Our starting design was an antibody Fv, a heavy chain (HC) and a light chain (LC), set against a HEAT repeat domain-containing protein from the Microgenomates group.

The target: MTGEVVESSQLIQALLEAAKKEQWETVDEKLIPQLGEVNSDTAAKELLGYVSDENPNIRDVVATSFAHLRGLNPEIESGVIEAMFKMAKKDKERYPAGRAAAYLLSLEKRPGLEDRVSHALEEFKRKAIQCNWTDDLKGAIPALESILS

The starting design: VH: DVQLQESGPSLVKPSQTLSLTCSVTGDSSNIDDLSWIRKFPGNRLEYMGYVDYFGDTYYNPSLKSRISITRDTSKNQYYLDLNSVTTEDTATYYCANDNLQYWGQGTLVTVSA VL: DIVLTQSPATLSVTPGNSVSLSCRASQSIHFNLHWYQQKSHESPRLLIKFAFILESGIPSRFSGSGSGTDFTLSINSVETEDFGMYFCQQSLEDFYTFGGGTKLEIK

Computed backbone of the complex, before any changes:
Amino acid sequence: MTGEVVESSQLIQALLEAAKKEQWETVDEKLIPQLGEVNSDTAAKELLGYVSDENPNIRDVVATSFAHLRGLNPEIESGVIEAMFKMAKKDKERYPAGRAAAYLLSLEKRPGLEDRVSHALEEFKRKAIQCNWTDDLKGAIPALESILS
Amino acid sequence: DVQLQESGPSLVKPSQTLSLTCSVTGDSSNIDDLSWIRKFPGNRLEYMGYVDYFGDTYYNPSLKSRISITRDTSKNQYYLDLNSVTTEDTATYYCANDNLQYWGQGTLVTVSA
Amino acid sequence: DIVLTQSPATLSVTPGNSVSLSCRASQSIHFNLHWYQQKSHESPRLLIKFAFILESGIPSRFSGSGSGTDFTLSINSVETEDFGMYFCQQSLEDFYTFGGGTKLEIK
């Protein structure tokens, strides 16, 4: 039945469950790499339902997953971008906020977003300094080192 | 899980300050930002603003500088002050979380001489 | 300011029939549109988030569709507990706005 094609909903639910159980090696080594095999639009739509989940591990893996999706429909991508701006600004937990900031950093040269991304990352840096997040974030999310140094 | 409850006076005179409290009980880990929304007679909803986890505020421009939203984290309480009220501020006032998933029961405030 | 226009203002329906409610945004809000139900003397209740995602605990007869500027809330086989007000809300900007509402009433 399954062969080499993974149903996007089965993969997303496996990611969420592994994150809840803090099985980060499974998330990073087994499940995240499979995001290249699923329909990106379908996966993104499902993940959007969890951007405000009460569990910060869920919000972390959701933001990480968005960073690995390719070829999103522009309307869906806009929804993801807006969710990541909100998470970077408002999330009280360092890892979801940091994952969202890393996502935004990947867009810093996107036409029409440069100023907005620059402002959001400056705000994020202020929050990370105030909350003493910088050492943890540089260790866990290397992409952020350039803006947190 | 989480419960939000508004409290405060039901009658305020014009030109006074309307002051409301939102008390959060239960599992407050789901409350990052606290928003205030009001519903006018005639069923129009207006988003008033929020205070975030860090104490920073964002206000609806139409309320100009009349509005203040504050919090006391030690009491899990959030406060709305609306200055210089008129009869047009008569509404049911709600507090809600950031994504407006959890709402208080609402409290009707009448502004009348 | 993003203006949301709901139509019709009032919709009369016989239970068992299906209905569609419209929300139109003054500019593209992509999928940043949410639907609420409010019955008399109750607080608003979230039904649909991000245009099409059904909130947990909401009956499957509710569904949402649309993107950009045109959005639809559909109720298959309306039940008597469904009568009340329905509002759309946009979250593209931190300054949220609501539509004017559609009253769903028994015919």
């Amino acid at each position: 039945m399954t062969g080499e094609v993974v149903e996007s909903s089965q993969l997303i639910q496996a990611l969420l469950e592994a994150a809840k159980k803090e099985q980060w090696e499974t998330v990073d080594e087994k499940l995240i790499p499979q995001l290249g095999e699923v329909n990106s639009d379908t996966a993104a739509k499902e993940l959007l339902g969890y951007v405000s989940d009460e569990n910060p591990n869920i919000r972390d893996v959701v933001a990480t997953s968005f960073a690995h999706l390719r070829g999103l429909n522009p309307e869906i991508e806009s929804g993801v971008i807006e969710a990541m701006f909100k998470m970077a600004k408002k999330d009280k937990e360092r890892y979801p906020a940091g994952r969202a900031a890393a996502y935004l950093l990947s867009l810093e040269k996107r036409p029409g977003l440069e100023d907005r991304v620059s402002h959001a990352l400056e705000e994020f840096k202020r929050k990370a300094i105030q909350c003493n997040w910088t050492d943890d974030l540089k260790g866990a999310i290397p992409a952020l080192e350039s803006i947190l140094s | 899980d989480v419960q939000l409850q508004e409290s405060g006076p039901s009658l305020v005179k014009p030109s006074q300050t309307l002051s409301l409290t939102c008390s959060v009980t239960g599992d407050s880990s789901n409350i990052d930002d606290l928003s205030w929304i009001r519903k006018f007679p005639g069923n129009r909803l207006e988003y008033m603003g929020y205070v975030d986890y860090f104490g920073d505020t964002y206000y609806n421009p139409s309320l100009k500088s009349r509005i203040s939203i504050t919090r006391d984290t030690s009491k899990n309480q959030y406060y709305l002050d609306l200055n210089s009220v008129t009869t047009e501020d008569t509404a049911t006032y709600y507090c809600a979380n950031d994504n407006l998933q959890y709402w208080g029961q609402g409290t009707l405030v009448t502004v009348s001489a | 300011d993003i203006v949301l226009t709901q139509s019709p203002a009032t919709l009369s329906v016989t239970p068992g029939n299906s209905v569609s409610l419209s929300c139109r945004a003054s500019q593209s809000i992509h999928f940043n549109l949410h639907w609420y139900q409010q019955k008399s003397h109750e607080s608003p209740r979230l039904l649909i988030k991000f245009a099409f995602i059904l909130e947990s605990g909401i009956p499957s007869r509710f569904s949402g569709s649309g993107s950009g500027t045109d959005f639809t809330l559909s109720i298959n086989s309306v039940e008597t507990e469904d009568f009340g007000m329905y509002f759309c809300q946009q979250s593209l900007e931190d300054f949220y706005t609501f539509g004017g509402g559609t009253k769903l009433e028994i015919k």

Every structure and every change in binding here was predicted, and none was measured. Numbering runs sequentially along each chain, not by an antibody scheme, and residues marked HC or LC are the binder's.

The design sat with its acids facing a run of target lysines: HC Asp32 at Lys92, HC Asp33 at Lys90, HC Asp98 at Lys86 and Lys90, and LC Asp94 at Lys89. The aromatic rings of CDR-H2 rested against target Lys90, Lys92, Lys127 and Cys131. Meanwhile, CDR-L1 covered the target helix around Glu75, and CDR-L2 lay along the stretch from Lys45 to Val51.

## HC Y53Q

Against the target, the HC Y53Q variant was predicted to perform worse than the starting design. The tyrosine, in CDR-H2, had leaned on target Lys92, whereas glutamine only grazed that lysine and its neighbours. HC Phe54 gained contact with target Gln130, but HC Asp98 lost its salt bridge to Lys86, and LC His30 its hydrogen bond to Ser78. A broad ring probably supported the lysine's hydrocarbon stem better than an amide could.

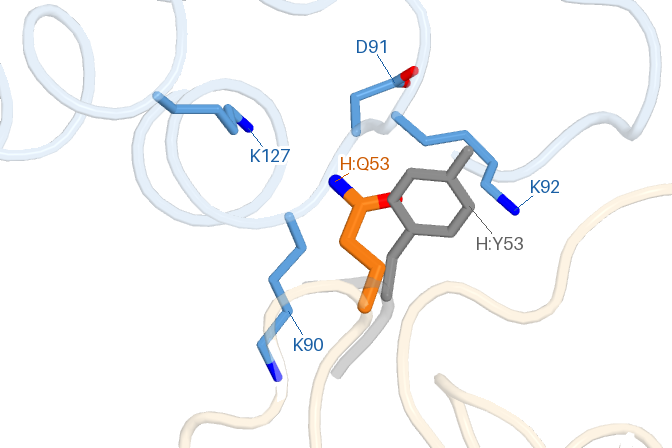
HC Y53Q, with the old side chain gray, the new one orange, and target Lys90, Asp91, Lys92 and Lys127 blue. Only one of the repeated predictions is pictured each time, with dashes for its possible hydrogen bonds; the text counts only contacts that most of the models share.

## HC D56Y

For HC D56Y, the prediction was a large regression. This CDR-H2 aspartate had formed a salt bridge with target Arg126, and with tyrosine the binder could not be placed reliably. Lost charge or added bulk could have been responsible.

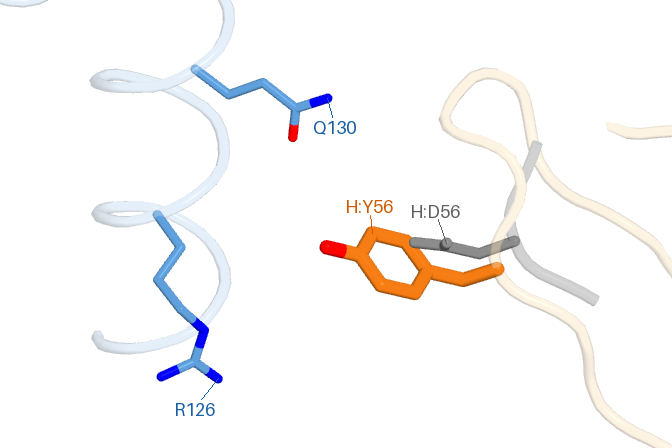
HC D56Y beside target Arg126 and Gln130.

## LC D94T

Much weaker binding was computed for LC D94T. The aspartate, in CDR-L3, had paired with target Lys89, and neutral threonine cannot make that salt bridge. That seemed the likely cause, though the variant gave no trustworthy pose to inspect.

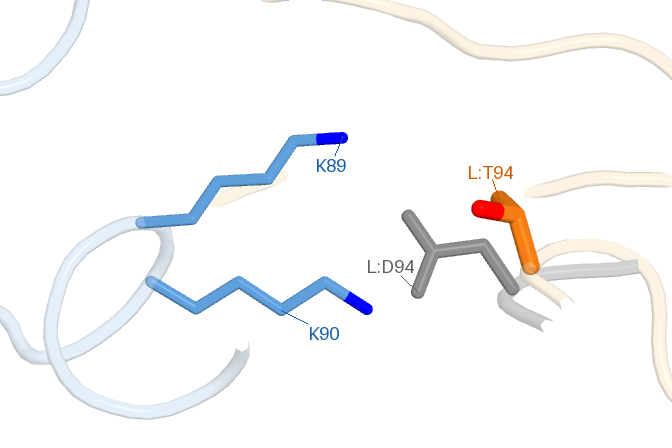
LC D94T laid onto the earlier design's pose, with target Lys89 and Lys90.

## HC Q101K

The HC Q101K variant was predicted to outperform the start, and it became our working design. Neither residue at this CDR-H3 position held a steady contact with the target, and LC His30 lost its hydrogen bond to target Ser78. So the contacts did not explain the gain.

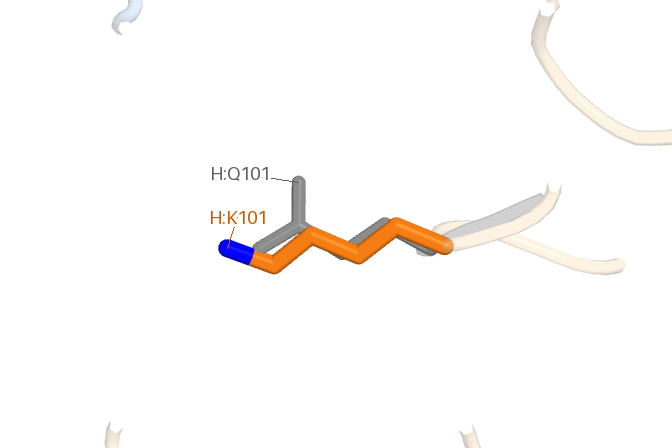
HC Q101K, with no target residue close enough to draw.

## LC I53S

For LC I53S, the prediction was essentially no change, and isoleucine stayed. It had rested on target Leu48 and Gly49, while the smaller serine just brushed Gly49. Apparently this hydrophobic contact from CDR-L2 was dispensable.

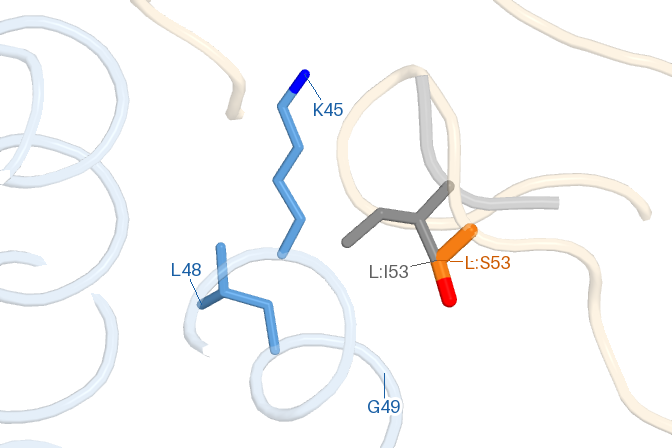
LC I53S beside target Lys45, Leu48 and Gly49.

## HC F54Y

Computed binding was far weaker with HC F54Y. The CDR-H2 phenylalanine had nestled against target Lys127 and Cys131, and no dependable pose emerged with tyrosine. The difference is only a hydroxyl, so perhaps the site lacked room or a hydrogen-bond partner for it.

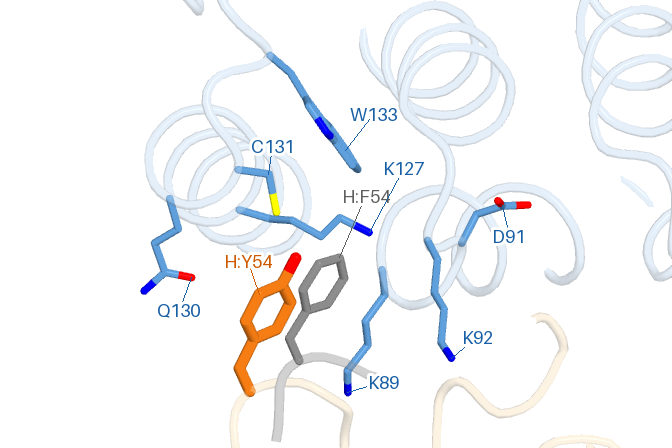
HC F54Y among target residues including Lys127, Gln130, Cys131 and Trp133.

## LC I53E

The LC I53E variant was predicted to perform far worse than the working design. Glutamate kept isoleucine's contact with target Gly49 but lost Leu48. Remember that serine had lost Leu48 harmlessly, so the likelier problem was a negative charge pressed against an uncharged patch of helix.

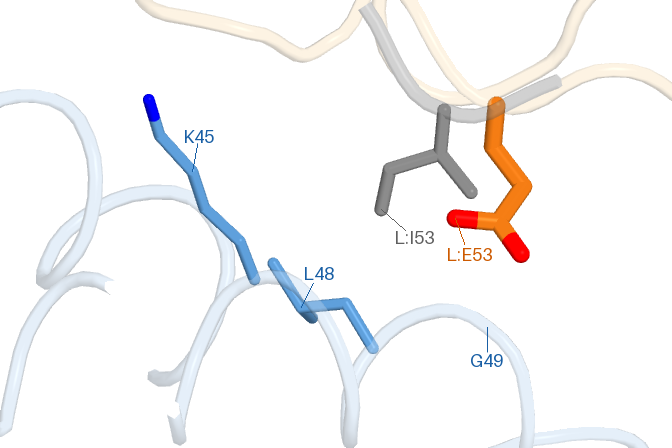
LC I53E beside target Lys45, Leu48 and Gly49.

## HC S29D

HC S29D brought no real predicted change and was set aside. Serine and aspartate both made a backbone hydrogen bond from CDR-H1 to target Lys92, and a main-chain bond would plausibly be indifferent to this replacement.

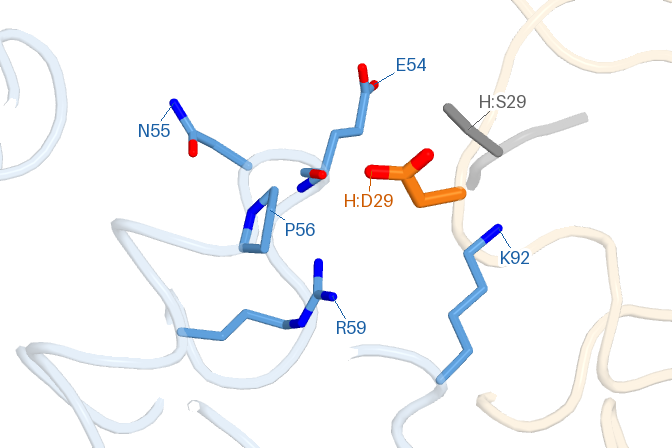
HC S29D near target Glu54, Arg59 and Lys92.

## HC N30D

Computed binding was about unaltered by HC N30D, so asparagine stayed. In the working design, this CDR-H1 residue had touched and hydrogen-bonded to target Glu54. Aspartate gave that up, as one acid facing another might, and merely skimmed target Lys92. The original bond seemed to be worth little.

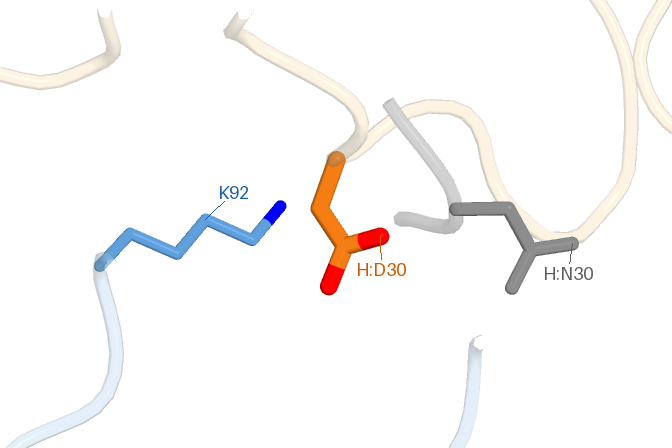
HC N30D with target Lys92, the old binder laid onto the new pose.

## HC N30K

Against the target, the HC N30K variant was predicted to perform better, and the replacement joined HC Q101K in the working design. Lysine stayed against target Glu54 and formed a salt bridge where asparagine had made a hydrogen bond. Since amide and acid had fared alike, the complementary charge probably made the difference.

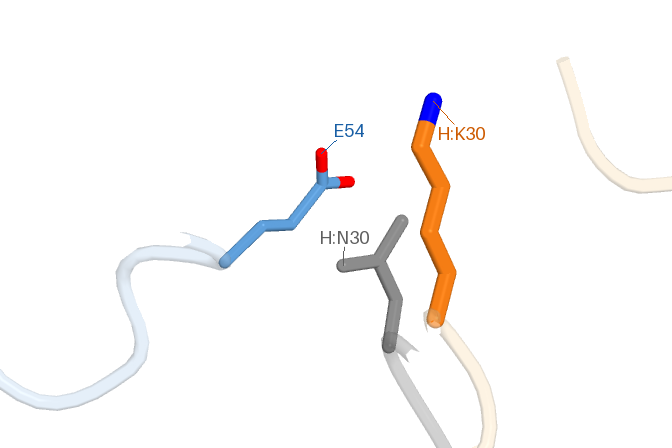
HC N30K beside target Glu54.

## LC I53S revisited

On this new background, the prediction for LC I53S was again little change, and it was not kept. Isoleucine's contact with target Leu48 and Gly49 shrank to a glancing touch on Gly49. Elsewhere, HC Asp98 bridged to target Lys86 and HC Tyr102 met target Glu54, without evident net benefit.

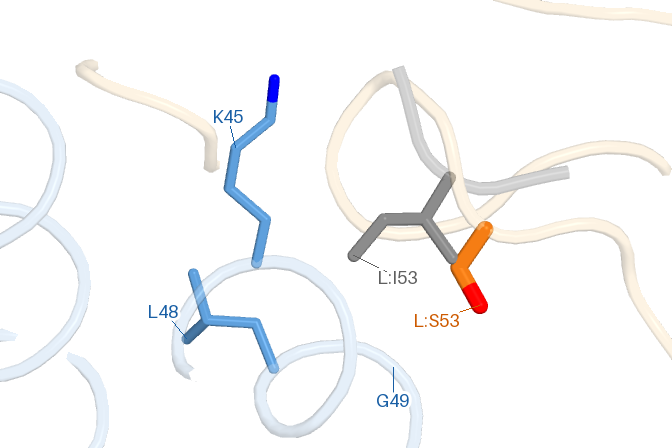
LC I53S with target Lys45, Leu48 and Gly49.

## LC F52L

Weaker binding was computed for LC F52L. Both residues lay against target Lys45 from CDR-L2, so the contacts alone did not tell us why. A flat ring may have covered the lysine's stem better than branched leucine did.

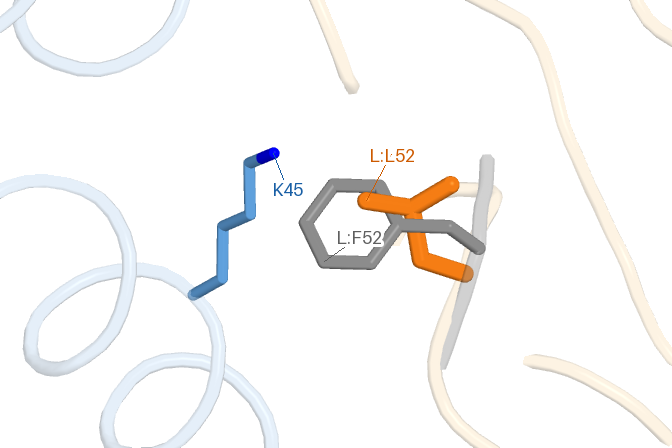
LC F52L beside target Lys45.

## LC S91D

The LC S91D variant was predicted to beat the working design and was carried forward. Serine, in CDR-L3, had hardly reached target Lys86. Aspartate engaged it through a salt bridge and a backbone hydrogen bond, while LC Tyr96 lost its own hydrogen bond to that lysine. The charged partner presumably outweighed the neutral one.

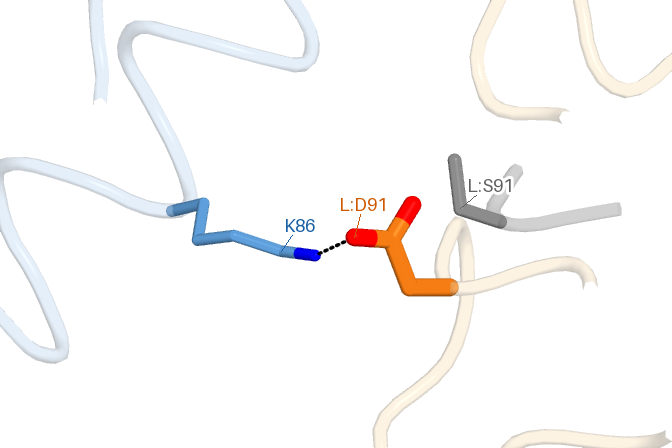
LC S91D beside target Lys86.

## HC S29N + LC F31V + LC I53S

For HC S29N + LC F31V + LC I53S, the prediction was an improvement, and all three entered the working design. HC Asn29 retained the backbone bond to target Lys92. In CDR-L1, LC Val31 gave up phenylalanine's hold on target Glu75 and Ile76, leaving faint contact with Leu48, Glu75 and Gly79. LC Ser53 traded contact with target Leu48 and Gly49 for a hydrogen bond to the backbone of Lys45.

Further away, HC Phe54 settled against target Lys90, HC Asn99 against Ser52, and HC Tyr102 against Glu54. The binder may have seated itself a little differently, but no single replacement could take the credit.

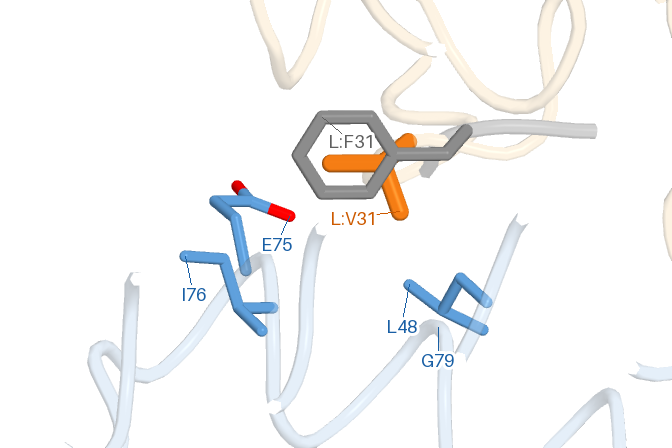
LC F31V beside target Leu48, Glu75, Ile76 and Gly79.

## LC V31F

Computed binding was about the same after the reversal LC V31F, so valine stayed. The ring reached target Lys45, Leu48, Glu75 and Ile76, much more than valine's light touch. However, HC Phe54 lost target Lys90 and Asp91, and LC Lys49 lost its packing against Gly49. Gains and losses may have cancelled.

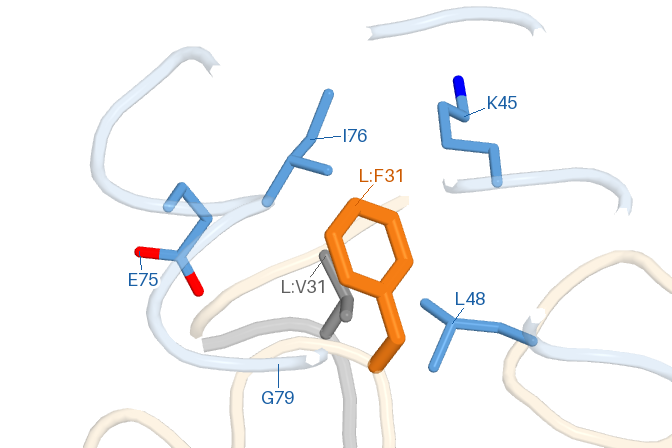
LC V31F among target Lys45, Leu48, Glu75, Ile76 and Gly79.

## LC V31P

The LC V31P variant was predicted to perform far worse than the working design. Proline sat more firmly than valine on target Leu48 and Gly79, and LC Gly68 gained a backbone hydrogen bond to Glu75. Yet LC His30 came off target Ser78, LC Ser67 came off Glu75, and LC Ser53 lost its bond to Lys45. With both valine and phenylalanine tolerated, the suspect was proline's constraint on the loop backbone.

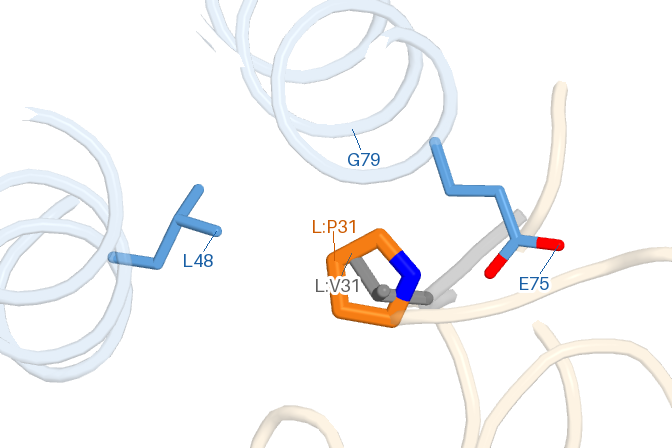
LC V31P beside target Leu48, Glu75 and Gly79.

## HC Y53F

For HC Y53F, the prediction was no appreciable change, and tyrosine stayed. Both rings rested on target Lys92. Taken with the glutamine result, this suggested that the ring mattered and the hydroxyl did not.

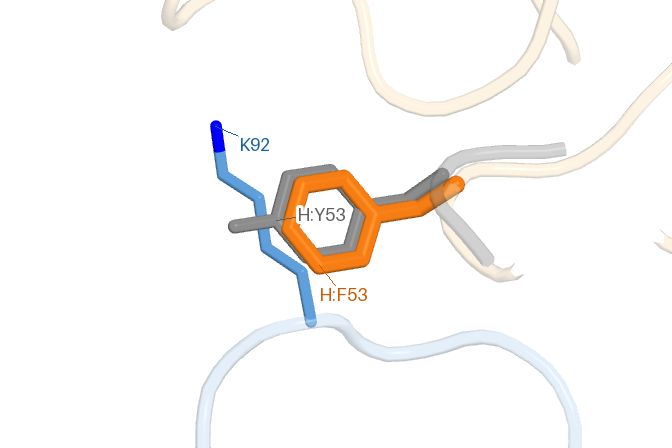
HC Y53F beside target Lys92.

## What the predictions favored

The best design overall carried HC S29N + N30K + Q101K and LC F31V + I53S + S91D. It was predicted to bind far better than the start, with a confidently modelled interface.

Its sequence: VH: DVQLQESGPSLVKPSQTLSLTCSVTGDSNKIDDLSWIRKFPGNRLEYMGYVDYFGDTYYNPSLKSRISITRDTSKNQYYLDLNSVTTEDTATYYCANDNLKYWGQGTLVTVSA VL: DIVLTQSPATLSVTPGNSVSLSCRASQSIHVNLHWYQQKSHESPRLLIKFAFSLESGIPSRFSGSGSGTDFTLSINSVETEDFGMYFCQQDLEDFYTFGGGTKLEIK

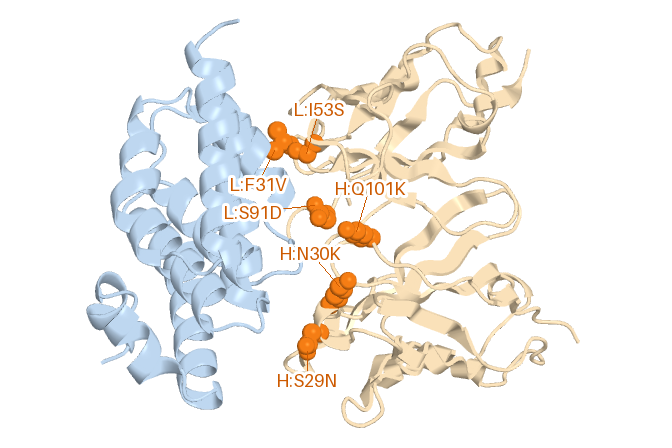
The whole final complex, with the target pale blue, the binder pale orange, and side chains that differ from the start as orange spheres.

So what did this target want? The predictions favored matched charges: acids at HC 32, HC 33, LC 91 and LC 94 facing target Lys92, Lys90, Lys86 and Lys89, and a lysine at HC 30 facing Glu54. They also favored HC Asp56 over tyrosine, although its salt bridge was absent from the final model, and HC Lys101, for unexplained reasons.

Against the lysine stems they favored rings: phenylalanine at HC 54 and LC 52, and tyrosine or phenylalanine at HC 53. There was latitude for small polar residues at HC 29, valine or phenylalanine at LC 31, and isoleucine or serine at LC 53.

The replacements to avoid, by these predictions, were those that removed the rings at HC 53 or LC 52 and, above all, those that removed the acids at HC 56 or LC 94, added a hydroxyl at HC 54, or put glutamate at LC 53 or proline at LC 31.